The starting design is a nanobody directed at the flagellar brake protein YcgR from Thauera aminoaromatica, and it sits mainly against strands and loops of the target. All structures and binding outcomes here come from computation, not measurement.

Target sequence: MAELSTPSPASPAPLDGGRGDELEKFTLRGARQILQLLQDLITHRGLITAHTGGGHSFMTAVLKVDEERGRVVLDPSPDPQANRRALAAPRLTCVTQLDGIRIQFPLVGLGEGQDKGRPALFAPLPAEMLRLQRREFYRLQVPLAHELSCLLKAEDLARKPVEVSARVIDIGAGGVAVVVPTGAAEFVIGGTLPACRLALPDGEPIELDLEVRNLNRQTQRNGTEQLRVGLRFAALPRAADTRIQRYIFKTERALNAKARGGL

Starting nanobody: DVQLVESGGGLVQAGGSLRLSCAASGFTFSSYAMYWGRQAPGKGREWVSGITSWGNGTAYASSVKGRFTISRDNAKNTLYLQMNNLKPEDTALYYCAREWPSFDAYGAVYMQHWGQGTQVTVSS

Backbone model:
Amino acid sequence: MAELSTPSPASPAPLDGGRGDELEKFTLRGARQILQLLQDLITHRGLITAHTGGGHSFMTAVLKVDEERGRVVLDPSPDPQANRRALAAPRLTCVTQLDGIRIQFPLVGLGEGQDKGRPALFAPLPAEMLRLQRREFYRLQVPLAHELSCLLKAEDLARKPVEVSARVIDIGAGGVAVVVPTGAAEFVIGGTLPACRLALPDGEPIELDLEVRNLNRQTQRNGTEQLRVGLRFAALPRAADTRIQRYIFKTERALNAKARGGL
Amino acid sequence: DVQLVESGGGLVQAGGSLRLSCAASGFTFSSYAMYWGRQAPGKGREWVSGITSWGNGTAYASSVKGRFTISRDNAKNTLYLQMNNLKPEDTALYYCAREWPSFDAYGAVYMQHWGQGTQVTVSS
């Protein structure tokens, strides 16, 4: 039986995570649309999470668009290691939010230089941007004053049981994102955390199983590092779902009332 | 340079078993969670299994749970996938990776550190 040689990838192929044909209708490829969206991010001073691969990211911002040279200018990290990872990466995946709409775009060919005498990062304008305008992608940014937390039942590096109280930074119909101290516990994408406890303001904590959907070591604008963990509700009782939806709705209304009441 | 080299693939009849290996070099293997993925012809990449850096936590896709076992030997810098009760739908190029993109990432999330893969073909 003749065996064909095992095919090998010609180069690192981009992953199509949840991209598929489903995402095509949210994808902007027009140069003017891309420029306008980048200008909108600059105007609204949007913070951007730039993923460098290997489970690392850093916080940045678009400082300007240089139309004459066809490039975008980013704020560098004060952590030199984050900048080195960014410059070594074949691409950055940039994620941000504008008016509650998730914006995502790749940058390739990142380089370092100066902008008006200050260090800066430069890349060609992205060839495409995602503008994910669908309700199922909605994540309520939890107000700091609410002090929402989730007690995670995990193991430390010595395989000892540990309970980690993690601050909830956003919440949606399908899950939460939390921050934990680096090294407090081990996580793996796809892993399950049983019997966690989500503390909402309106009663006893909700016991629920969580699935790890994303992990990144994120370098903040001040250079410090946090572990950000994206968690999906694996099985959610109807009563718990109702309480979560009520919290989201009530908080959305309160935030919208503040925005309008400032009239 | 990070290198990941898979081996142990081949042709096997349905119901059979294979054990895949992934030799890692160029980084501190024991500091990273590791993953197995696969890609069948004409299909996207599929997450198969993951294991924490010390091996104390594992995760499996529902399609392989109970049949596949991920393990690692940090002293040998080697990741393993024991595949039992193989089915024709398990036919794919299997590769190991030092990272996996977010399951909720939409669009062009780049995976930087993954191997070339080893072919598994399951005949009926």

Residues are numbered sequentially along each chain, not by an antibody scheme. The binder's Ala33 and Tyr35 (CDR1), Trp47 (framework), and Thr52 and Ala59 (CDR2) gather around the target stretch from Glu186 to Gly190. In CDR3, Phe103 pairs its backbone with target Arg213, Asp104 forms a salt bridge to that arginine, and Tyr106 rests against target Leu23, Leu132 and Phe137. This design is the first template, the best design so far against which a variant is judged.

V109N replaces a CDR3 valine that only grazes target Thr93. The variant scores level with the template, so valine stays. The asparagine merely brushes target Ala13, while binder Trp100 gains contact with target Leu15. Neither side chain at 109 seems to contribute much.

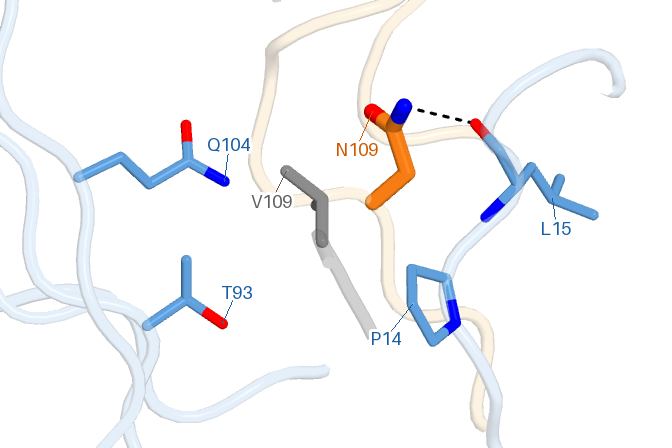
V109N near target Pro14, Leu15, Thr93 and Gln104, with the old side chain gray, the new one orange and target residues blue. Only one of the repeated predictions is pictured each time, with dashes for its possible hydrogen bonds; the description keeps to bonds found in a majority of the models.

G55E puts an acidic side chain on a CDR2 glycine that lightly touches target Arg159. It is predicted to impair binding severely, and no reliable pose emerges. A nearby arginine does not guarantee a salt bridge: this loop may need glycine's small size or backbone freedom.

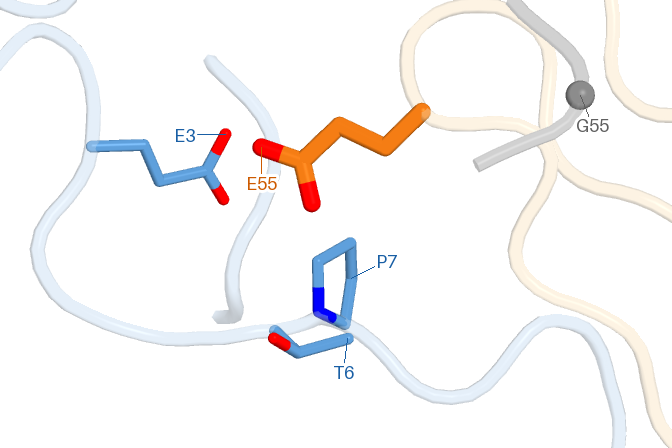
G55E with target Glu3, Thr6 and Pro7, the template laid onto the variant's pose.

V109E returns to the valine beside target Thr93, this time with glutamate. The variant scores above the template and replaces it. Glu109 lies against target His51, whose polar ring plausibly suits a carboxylate that reaches farther than valine or asparagine. Elsewhere, the backbone of binder Ala105 hydrogen-bonds to target Arg102, binder Tyr110 and Gln112 meet target Gly53, and binder Trp114 leaves target Pro9.

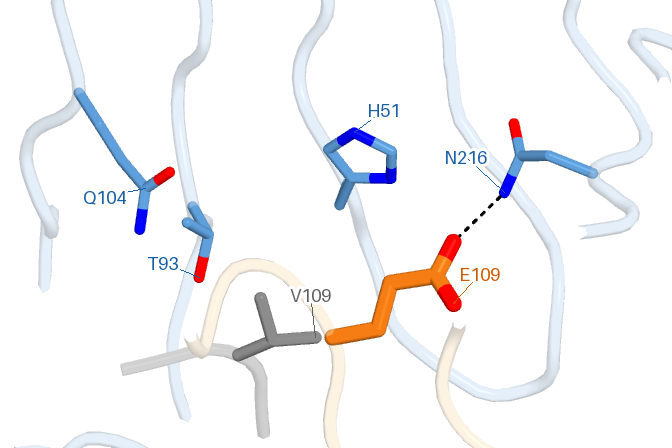
V109E among target His51, Thr93, Gln104 and Asn216.

E99M exchanges a CDR3 glutamate resting on target Gly54 for methionine. The result falls far below the template, with no trustworthy placement. Methionine is similar in length, so the missing carboxylate is the likely cause.

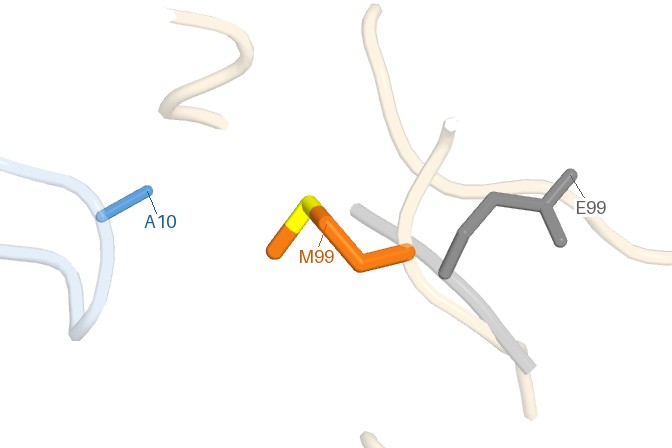
E99M with target Ala10, the template laid onto the variant's pose.

W100Y gives a smaller aromatic ring to a CDR3 position that scarcely reaches target Ile189. Predicted binding is greatly impaired, and the pose becomes uncertain. So faint a contact does not explain the loss; the tryptophan may support the loop's shape.

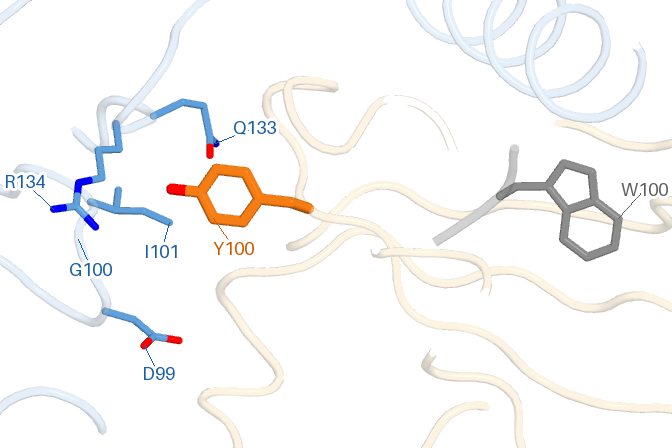
W100Y with target Asp99, Ile101, Gln133 and Arg134, the template laid onto the variant's pose.

A59G removes the CDR2 methyl group that sits on target Gly190. This variant scores far below the template and cannot be placed with confidence. The methyl probably fills a small space against the target backbone, and glycine may also loosen the binder locally.

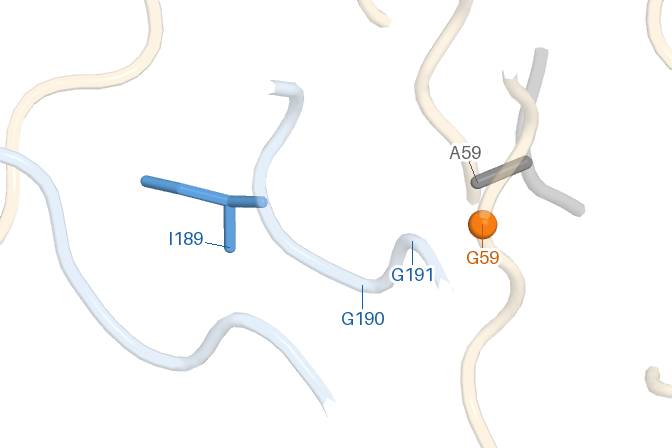
A59G beside target Ile189, Gly190 and Gly191.

W54S and G107I change two loops together. In CDR2, Trp54 leans on target Arg159; in CDR3, the Gly107 backbone hydrogen-bonds to target Arg91. The pair is predicted to improve binding greatly and is carried forward. In a shifted pose, Ser54 hydrogen-bonds to target Glu186 through both side chain and backbone, and to Arg159 through its backbone. Ile107 nestles among target Leu15, Thr93, Gln104, Phe105, Pro106 and Leu130, while binder Ala108 takes over the bond to Arg91. Covering this partly hydrophobic patch and adding polar bonds could both help, but neither substitution is tested alone.

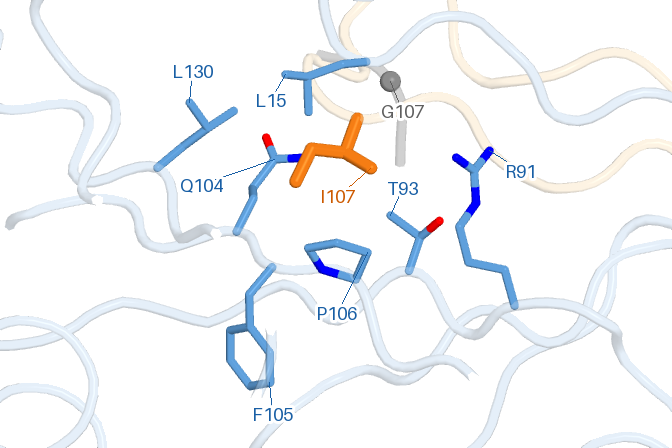
G107I among target Leu15, Arg91, Thr93, Gln104, Phe105, Pro106 and Leu130.

N56A and Y106L alter a CDR2 asparagine, which hydrogen-bonds to target Glu155 and touches Arg159, and the CDR3 tyrosine lying on target Leu23, Gln104, Leu132 and Phe137. Predicted binding is essentially unchanged, and the template stands. Leu106 keeps those neighbors and adds target Leu130, while Ala56 retains only Arg159. The pose shifts, and binder Glu109 loses a hydrogen bond to target His51. Leucine appears able to stand in for the ring, though gains and losses may be cancelling.

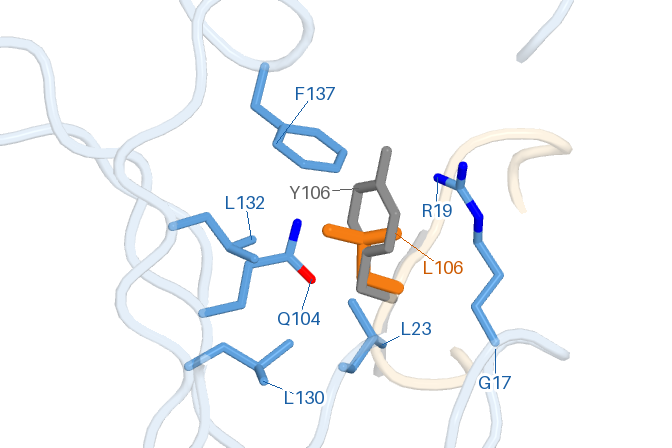
Y106L among target Leu23, Gln104, Leu130, Leu132 and Phe137.

S54W with E99M restores tryptophan where serine bonds to target Arg159 and Glu186, and again replaces the glutamate on target Gly54. The combination scores far below the template and lacks a dependable pose. Because E99M alone causes a large loss, this says little about position 54.

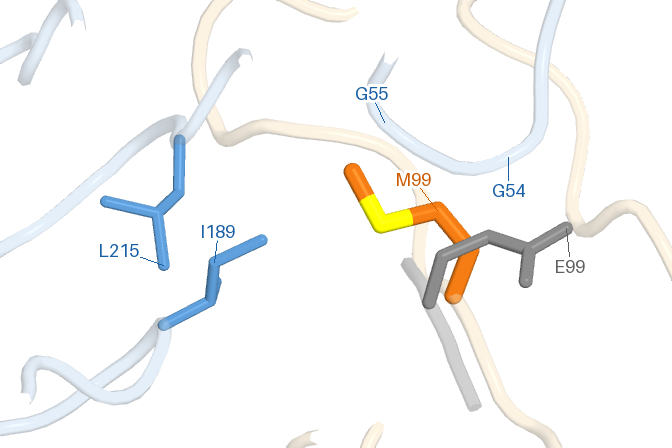
E99M near target Gly54, Gly55, Ile189 and Leu215.

A33Y enlarges the CDR1 alanine that contacts target Val188. It is predicted to impair binding sharply, leaving the binder's position unresolved. There is probably no room for a ring where a methyl group already meets the target.

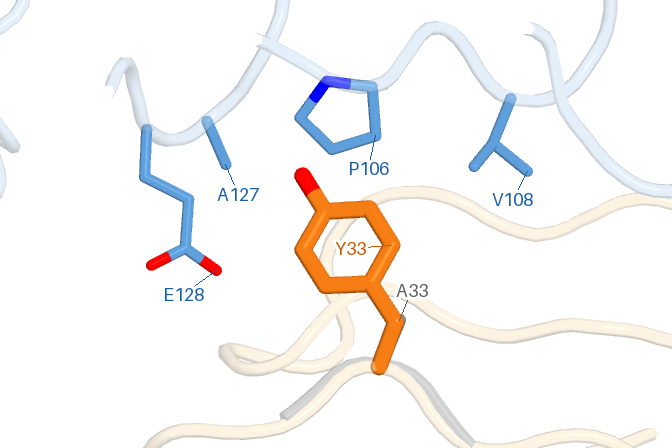
A33Y with target Pro106, Val108, Ala127 and Glu128, the template laid onto the variant's pose.

W100M swaps the CDR3 tryptophan that skims target Ile189 for a flexible hydrophobic chain. The variant lands far below the template, without a credible pose. Since neither tyrosine nor methionine serves here, the size and shape of the indole ring may matter within the binder itself.

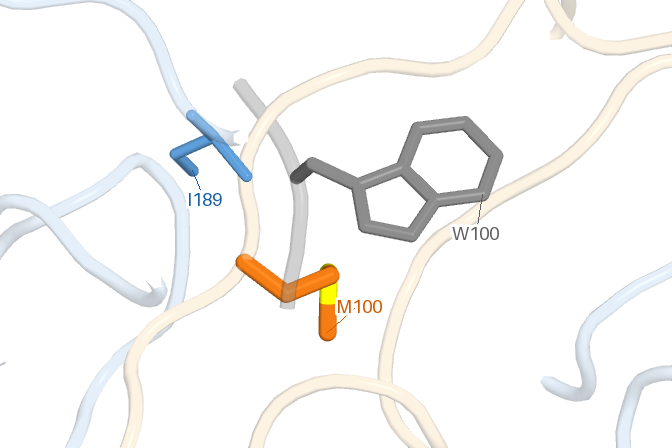
W100M beside target Ile189.

S54R and A105Q lengthen two small residues: the CDR2 serine bonded to target Arg159 and Glu186, and a CDR3 alanine in marginal contact with target Gln104. Together they are predicted to impair binding heavily, and no clear binding mode remains. Arginine could crowd or repel Arg159, but either substitution might be responsible.

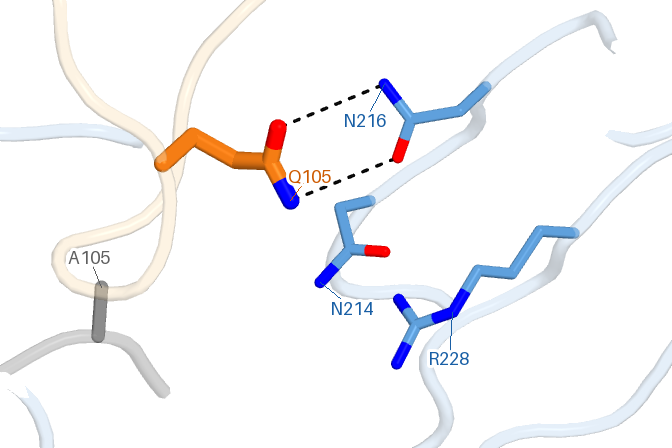
A105Q with target Asn214, Asn216 and Arg228, the template laid onto the variant's pose.

N56G and G57S change neighbors in CDR2, where Asn56 bonds to target Glu155 and lies against Arg159, and Gly57 just reaches target Val188. The variant scores slightly above the template and succeeds it. Gly56 makes only faint contact, while Ser57 now supplies the hydrogen bond to Glu155. The bond has simply moved along one position, which may be why the difference is small.

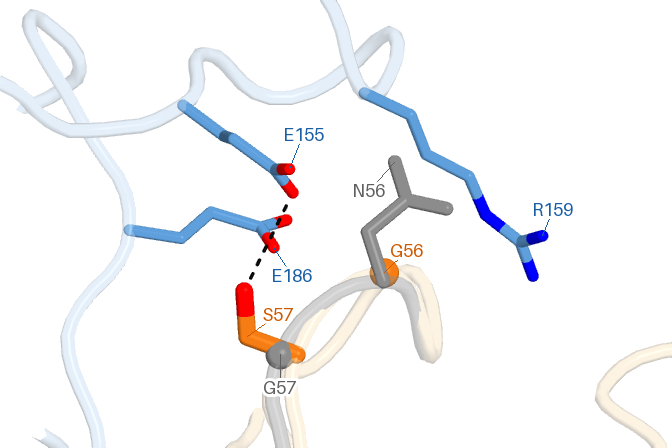
N56G and G57S near target Glu155, Arg159 and Glu186.

A108Y and E109N change adjacent CDR3 residues. The Ala108 backbone bonds to target Arg91 and Thr93, and Glu109 bonds to target His51 and touches Thr93. This pair is predicted to impair binding and is not kept. Tyr108 meets target Arg91 and Pro106 and hydrogen-bonds to Glu128, while Asn109 lies on target Leu15. As the pose shifts, binder Ser31 and Arg45 gain contacts, but Ala33 leaves target Val188 and Tyr106 leaves target Gln104 and Leu132. The new contacts apparently do not repay those lost, and the two substitutions cannot be judged separately.

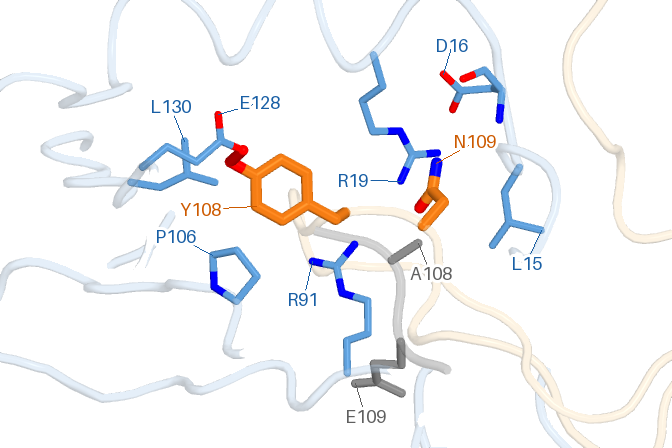
A108Y and E109N near target Leu15, Arg91, Pro106 and Glu128.

The best design overall carries W54S, N56G, G57S, G107I and V109E. It scores far above the starting design, and its interface is predicted with confidence.

Final nanobody: DVQLVESGGGLVQAGGSLRLSCAASGFTFSSYAMYWGRQAPGKGREWVSGITSSGGSTAYASSVKGRFTISRDNAKNTLYLQMNNLKPEDTALYYCAREWPSFDAYIAEYMQHWGQGTQVTVSS

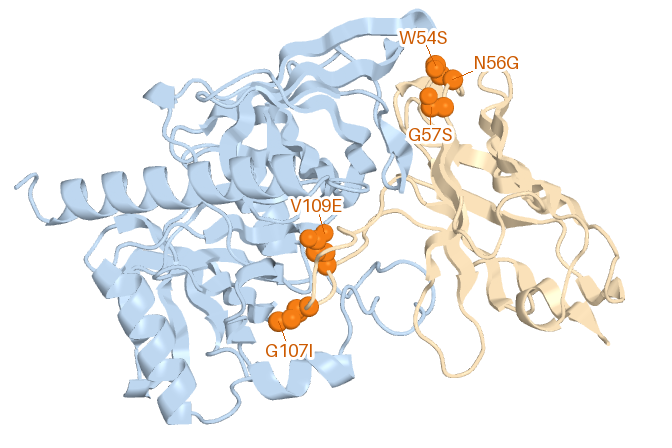
The final complex, with the target pale blue, the binder pale orange and side chains that differ from the start as orange spheres.

Against this target, the predictions favor a close fit around Val188, Ile189 and Gly190, made by alanines at binder positions 33 and 59 and the aromatic Tyr35, Trp47 and Phe103. They favor small hydroxyl side chains in CDR2, with positions 52 to 54 bonding to target Glu186 and position 57 to target Glu155. In CDR3, the preferred arrangement has Asp104 at target Arg213, Glu109 at target His51, tyrosine or perhaps leucine at 106, and a hydrophobic side chain such as isoleucine at 107. The evidence for 54, 57, 106 and 107 comes only from paired substitutions, and that for unvaried positions only from modelled contacts. The predictions argue against bulk at binder position 33, trimming Ala59, and replacing Gly55, Glu99 or Trp100, even though those three touch little of the target.